A phenylalanine sits among the β-strands that form this site on holo-[acyl-carrier-protein] synthase from Alphaproteobacteria, with aliphatic side chains, serines and acidic residues around it. Our binder is a 63-residue minibinder whose two helices lie across those strands.

Target sequence: MIIGIGTDMTVTARIEASCQRLGNRFLDRIFTSAEQSESITRGSRRMDFLASRFAAKEAVWKAINADRQAVIALNEIEILPDPSGAPKVTLYGSALNVARAKGLKNWQIDISLSDESGLALAFVVFSAP

Starting binder: MTEEDYEAFLKRIRERLAEHHKNFLRTAKANGGDLSRAEYRRKMRELFEDIKEMVREFEEAHQ

The predicted pose of the binder on its target:
């Protein structure tokens, strides 16, 4: 059963500008250390990776927190490639607590990502049996 | 291309996402609160193809 959905669009150049202006303060507030490390391996695609994860995190936040009752930081929502290369969501802290409260033991998050000409797009479905 | 043209383009993209959100929910409600994996993938494909076409049209108009 679908509990919530979320969408987001992020302009990659705006993420890059935030990184340039704010440096590590921006990165640490939004991205986990694992996401930051993975971004470095992407070389010239680093900003595309970060924009993709920013859009995905915003979409996840909207999907699990539609009633806007919880305080959830974006770095509590981690999105890294699984062994197949597909995006896998891991939740921490308040984000995990909210997902468990709404979806119980068997909550699931499905993510669809796309990038096109400097736009990062995310669509998220939050569900439980 | 002007900043106004680009912001209007981004607004159209956000409106398409919002429309997809509403249509997705309506379809899920009609199907008892869920979608099959095939229906989910089809709807995502349709959305992303629409977005690609909107980007292509914008880029062609503003070469």
């Amino acid at each position: 059963m679908i509990i919530g959905i979320g969408t987001d669009m992020t302009v990659t150049a705006r993420i890059e500008a935030s990184c340039q202006r704010l440096g590590n303060r921006f990165l640490d507030r939004i991205f986990t250390s694992a996401e930051q490390s993975e971004s470095i391996t992407r070389g010239s695609r680093r900003m595309d990776f970060l924009a993709s994860r920013f859009a995905a995190k915003e979409a996840v936040w909207k999907a699990i927190n539609a009633d806007r009752q919880a305080v959830i930081a974006l770095n509590e929502i981690e999105i890294l490639p699984d062994p197949s290369g597909a995006p896998k969501v891991t939740l921490y802290g308040s984000a995990l607590n909210v997902a468990r409260a709404k979806g119980l033991k068997n909550w699931q998050i499905d993510i669809s990502l796309s990038d096109e000409s400097g736009l990062a797009l995310a669509f998220v479905v939050f569900s439980a049996p | 291309m002007t900043e106004e043209d680009y912001e209007a383009f981004l607004k159209r993209i956000r409106e398409r996402l919002a429309e997809h959100h509403k249509n997705f929910l309506r379809t899920a409600k009609a199907n008892g609160g869920d979608l099959s994996r095939a229906e989910y993938r089809r709807k995502m494909r349709e959305l992303f193809e629409d977005i690609k076409e909107m980007v292509r049209e914008f880029e062609e108009a503003h070469q």

That phenylalanine is target F123, and binder H20, F24, Y40 and M44 all start out against it. Helix 1 runs from target R14, past V11 and M9, to I5 and I2. The connecting loop hydrogen-bonds to the backbone of target M1 and I2, and helix 2 returns across target V125, S112, L121 and E116.

Every structure and effect described here is a computational prediction, judged at the binding interface, and none is measured. Each step mutates the binder and compares the result with the template, the best design so far.

Step 1 is F48M, and its predicted effect on binding is detrimental. In the template, F48 on helix 2 lies against target S112, L113 and S114. Methionine is still hydrophobic, but it replaces a flat, rigid ring with a flexible chain, which may cover this stretch less well. The variant cannot be placed on the target with confidence, so its contacts are unknown.

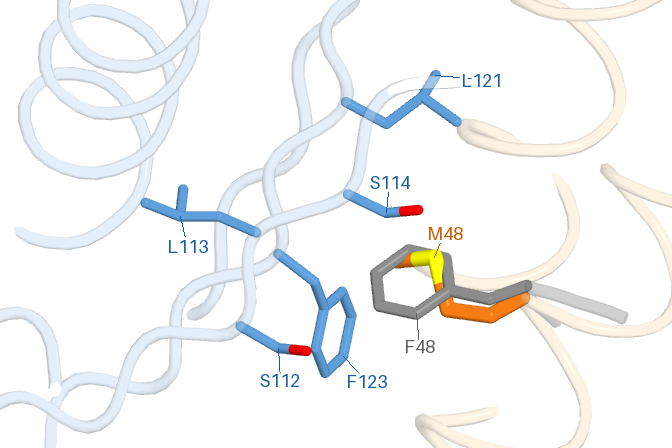
F48M beside target S112, L113, S114, L121 and F123, with the old side chain in gray, the new one in orange and target residues in blue. The close-ups each come from a single predicted structure, whose polar contacts are dashed; some don't hold up in repeat predictions, and the text doesn't count them.

In step 2, F48V+E59L reduces predicted binding. Valine is much shorter than the ring it replaces, and leucine cannot make the hydrogen bond that E59, further along helix 2, forms with target S117. No reliable pose emerges, and either change could be responsible.

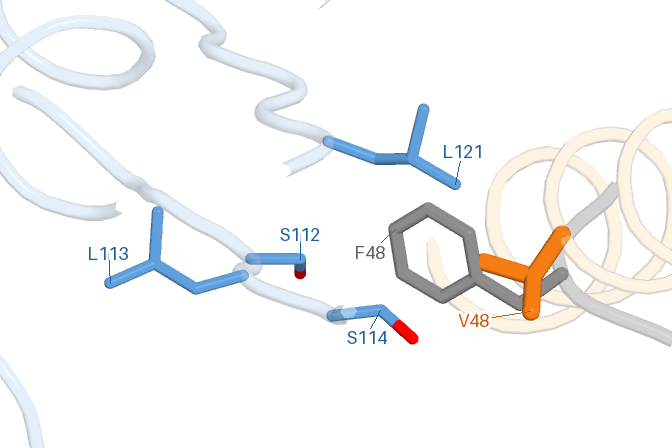
F48V with target S112, L113, S114 and L121.

Step 3, F48L, is likely to be detrimental to binding relative to the template. Leucine is large, nonpolar and comfortable in a helix, yet the binder's placement is again uncertain. Taken with methionine, this suggests that hydrophobicity alone is not enough against target S112 to S114.

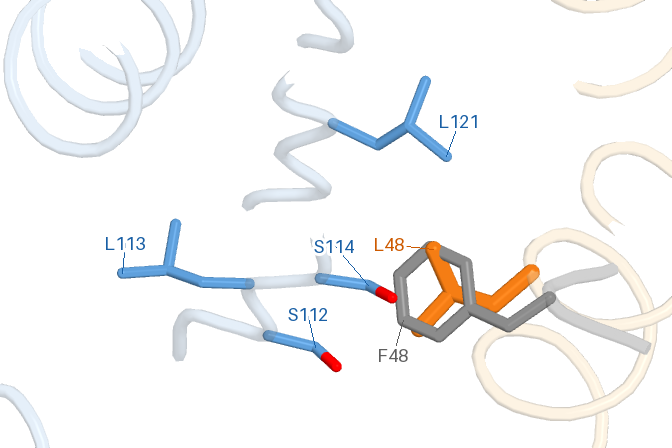
F48L near target S112, L113, S114 and L121.

Step 4 tries L25V+L47V; binding drops in the model. L25 on helix 1 rests on target I5, while L47 on helix 2 has no consistent partner on the target. Valine shortens both side chains and, being β-branched, suits helices less well. Lost reach or weaker helices could explain the result, but there is no dependable pose to check.

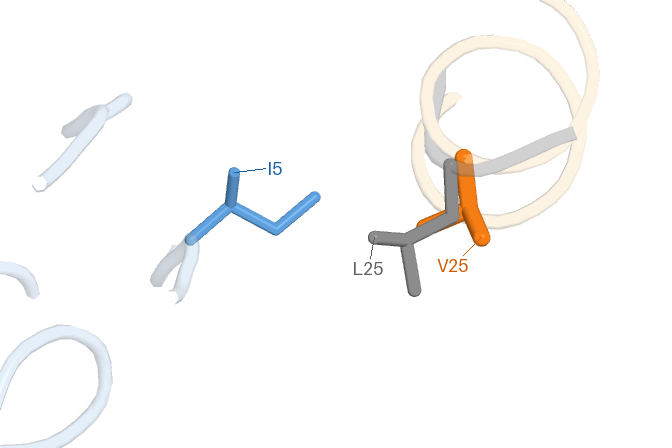
L25V and target I5, with the variant superimposed on the earlier design's pose.

The predicted effect of step 5, F48E, is strongly detrimental, and the complex is poorly defined. Glutamate removes the ring from target S112 to S114 and puts a charge in its place. Burying a carboxylate is costly without a compensating partner, which may be why it fares worse than methionine or leucine.

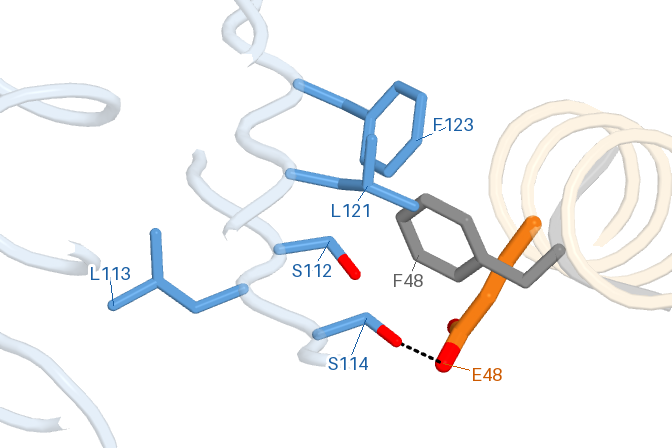
F48E among target S112, L113, S114, L121 and F123.

In step 6, L17A+M44L greatly reduces predicted binding. L17 on helix 1 only grazes target T7, D8, M9 and L121, and alanine has still less reach. M44 on helix 2 contacts target S112 and F123, where branched leucine may fit differently. With no trustworthy pose, we cannot divide the loss between them.

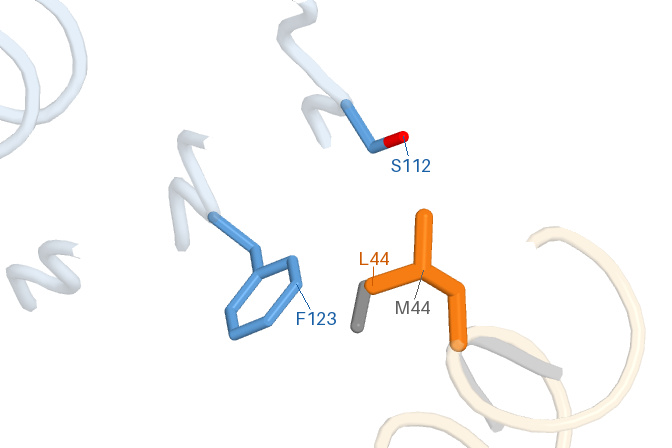
M44L next to target S112 and F123.

Step 7, Y40R, is likely to be highly beneficial for binding. Y40 on helix 2 hydrogen-bonds to target S112 and packs against F123 and V125. Arginine gives up S112 and F123, keeps V125, reaches I2 and forms a salt bridge with target D110. It plausibly suits this spot because its long stem can lie on nonpolar residues while its charged tip meets the acid.

Elsewhere, binder L17 settles onto target T7, D8 and M9, while binder H20 leaves target F123 and binder F24 leaves target V125. The Y40R design becomes the template.

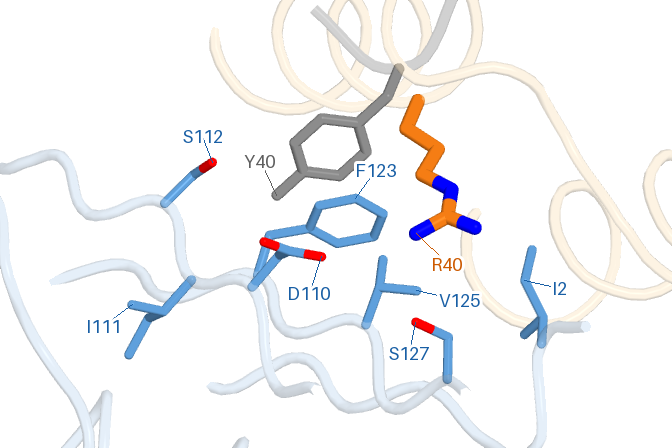
Y40R with target I2, D110, S112, F123 and V125.

Step 8 tries L25Y+M44S; modelled binding drops sharply. Y25 keeps leucine's contact with target I5 and adds packing on G4 and a hydrogen bond to the I5 backbone. S44 trades methionine's packing on target S112 and F123 for a hydrogen bond to S112. Meanwhile binder L35 and R40 lose target I2, and binder L17 loses target M9. The new hydrogen bonds may not repay the lost packing, though neither mutation can be blamed individually.

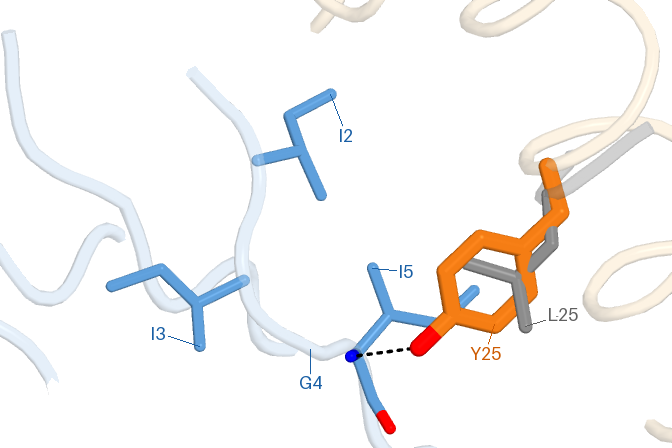
L25Y beside target I2, I3, G4 and I5.

The computed effect of step 9, F24Y+V55W, is strongly detrimental. On helix 1, Y24 retains the phenylalanine's contacts with target I5 and F123 but loses I2. On helix 2, V55 lies against target E116, whereas W55 reaches V11, L119 and the backbone of S117. Binder L10 comes off target M9 and V11, and binder E7 loses its salt bridge to target R14. The bulky indole may be crowding out helix 1, but the added hydroxyl at position 24 could also contribute.

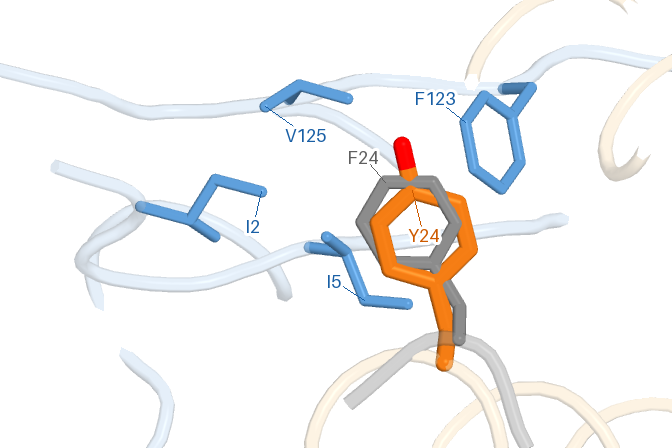
F24Y with target I2, I5, F123 and V125.

In step 10, R14F+F24V greatly reduces predicted binding and leaves no convincing pose. Binder R14 on helix 1 packs on target M9 and sits close to target R14, so phenylalanine would remove a possible repulsion. Valine at position 24, however, is probably too small to span target I2, I5 and F123. That cost may dominate, although the pair does not establish it.

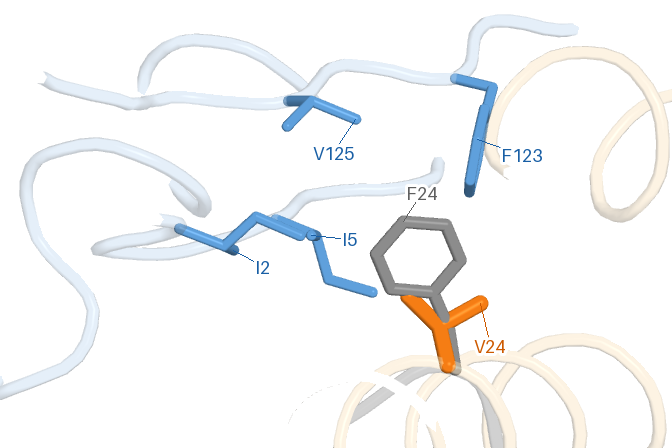
F24V overlaid on the earlier design's pose, with target I2, I5, F123 and V125.

Step 11, L35V, is likely to weaken binding relative to the template. Both side chains touch target I2 from the loop, so the direct contact explains little. Neighbouring binder D34, though, loses its packing and backbone hydrogen bond with target M1, and binder F48 loses target F123. Valine may shift the loop, at a cost that small gains along helix 1 do not cover.

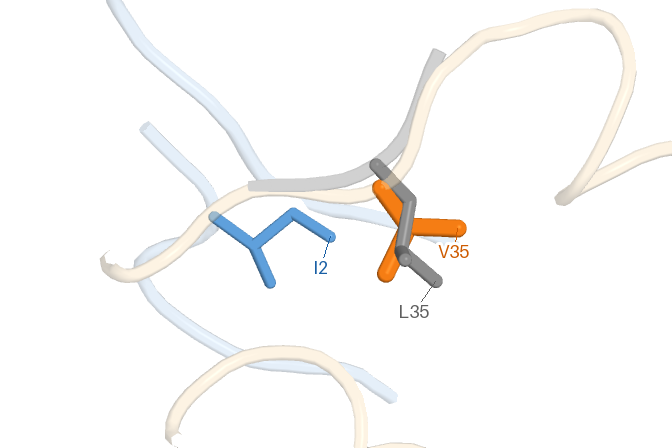
L35V against target I2.

Step 12 tries L10D+F48Y; predicted binding falls steeply, and the binder's position becomes uncertain. L10 on helix 1 covers target M9 and V11, a nonpolar patch ill suited to aspartate. F48 in this template contacts target L121 and F123 as well as S112 to S114, and tyrosine brings a hydroxyl into that setting. Either could be costly.

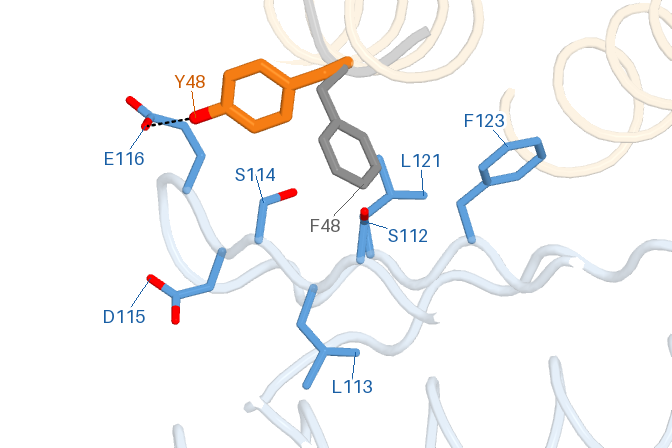
F48Y with target S112 to E116, L121 and F123.

The predicted effect of step 13, E7K+G33S, is strongly detrimental. Lysine replaces the salt bridge between binder E7 and target R14 with a pairing of like charges. G33 makes a backbone-to-backbone hydrogen bond with target I2, and serine may resist a loop shape that glycine adopts easily. Both explanations remain tentative, since no clear pose is found.

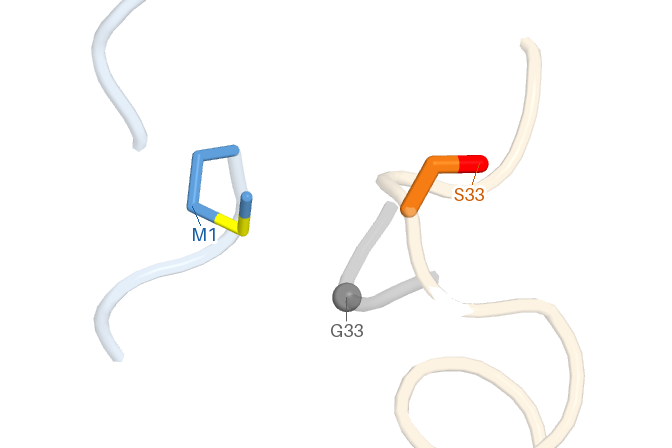
G33S near target M1, with the variant placed in the earlier design's pose.

In step 14, F48Y alone greatly reduces predicted binding. Y48 hydrogen-bonds to target S112 and its backbone and still packs on S114 and L121, but the ring's packing on S112, L113 and F123 is gone. Binder R40 also loses target V125. Accommodating the hydroxyl seems to pull the ring from its seat. This mutation is damaging without L10D, so step 12 says little about the cost of that aspartate.

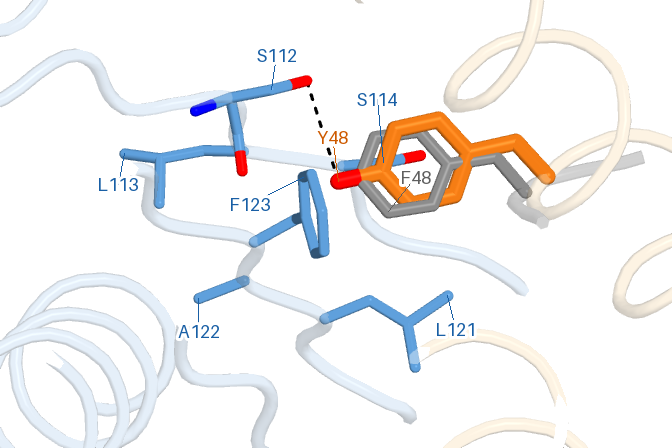
F48Y amid target S112, L113, S114, L121, A122 and F123.

Step 15, H21M+M44A, is likely to benefit binding. On helix 1, M21 keeps histidine's contact with target I5 and extends to T7. A44 lets go of target S112 but still touches F123. Binder F48 gains target A122, binder F24 regains target V125 and binder K52 hydrogen-bonds to target S114, while binder L17 loses target D8 and M9 and binder R40 loses target I2.

Methionine may follow the strand better than histidine, and alanine may let helix 2 settle closer without the polarity of serine or the bulk of leucine. The credit belongs to the pair, and both mutations join Y40R in the template.

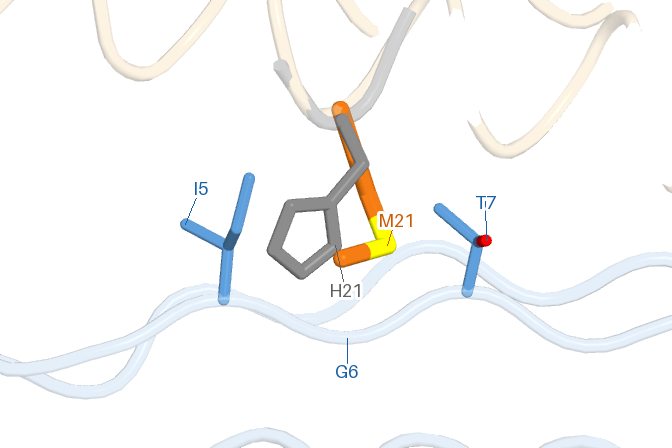
H21M along target I5, G6 and T7.

Step 16 tries I51T; binding drops in the model. Isoleucine and threonine both contact target L121 from helix 2, and binder E59 moves away from the like-charged target E116, so the contacts do not account for the loss. A smaller, more polar side chain may simply cover the leucine less well.

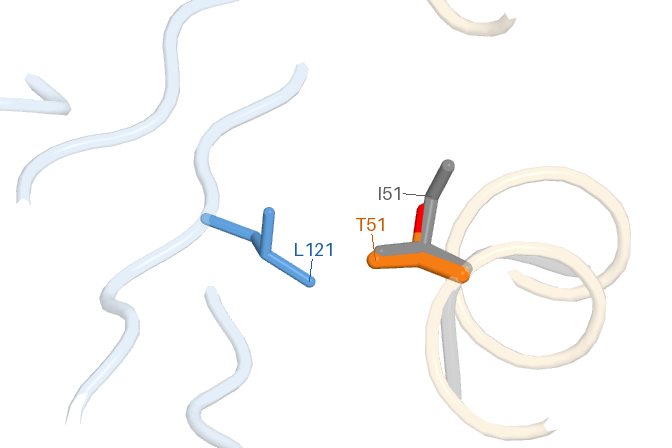
I51T next to target L121.

The predicted effect of step 17, L17M+A28V, is favorable. In the template, L17 only brushes target T7, D8 and M9; methionine packs against all of them and L121. Likewise, A28 on helix 1 hardly reaches target I2, and valine makes firm contact. Binder R40 regains target I2, while binder F24 loses target V125. Both mutations appear to fill slack in the interface, though their shares are unknown, and both are kept.

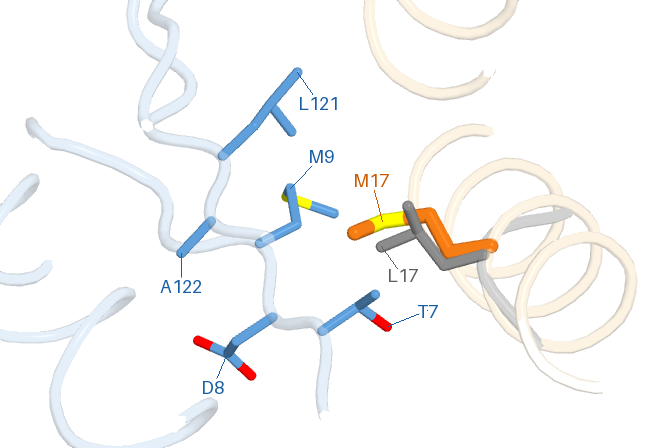
L17M with target T7, D8, M9, L121 and A122.

The best design overall is therefore L17M+H21M+A28V+Y40R+M44A. Its interface is confidently modelled, and its predicted binding is far better than that of the start.

Final binder: MTEEDYEAFLKRIRERMAEHMKNFLRTVKANGGDLSRAERRRKARELFEDIKEMVREFEEAHQ

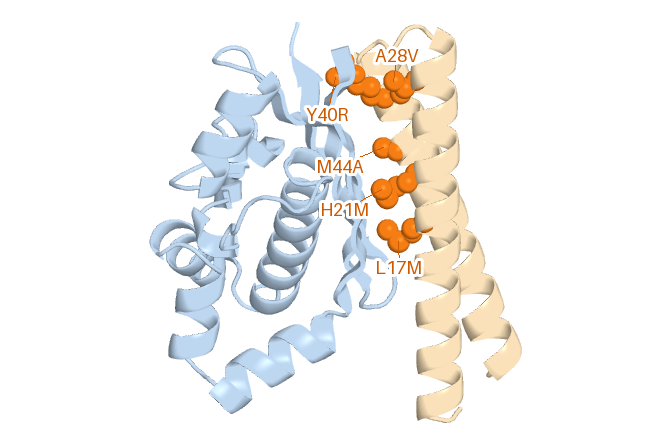
The whole final complex, with the target in pale blue, the binder in pale orange and side chains that differ from the start as orange spheres.

What does this target want from a binder? The predictions favor a close-fitting nonpolar centre. Binder position 48 prefers phenylalanine, lying across target S112 to S114 and L121 to F123, over every replacement tried, and position 51 prefers isoleucine to threonine against target L121. Along helix 1, the best model has L10 on target M9 and V11, methionines at 17 and 21 along target I5 to M9, and F24, L25 and V28 over target I2 and I5, with a small alanine at 44 facing target F123. The evidence for these helix 1 choices and for A44 comes only from paired mutations.

Around that centre, the predictions favor complementary charges, above all arginine at binder position 40, which joins binder R37 at target D110 and also hydrogen-bonds to target S127. Binder E7 stays paired with target R14, and the loop keeps G33, D34 and L35 against target M1 and I2.

The predictions argue against putting charge or hydroxyl groups into nonpolar contacts, shortening side chains such as L35 and F48, and adding bulk that may displace a neighbour. A new hydrogen bond is no assurance of better predicted binding when it comes at the expense of packing.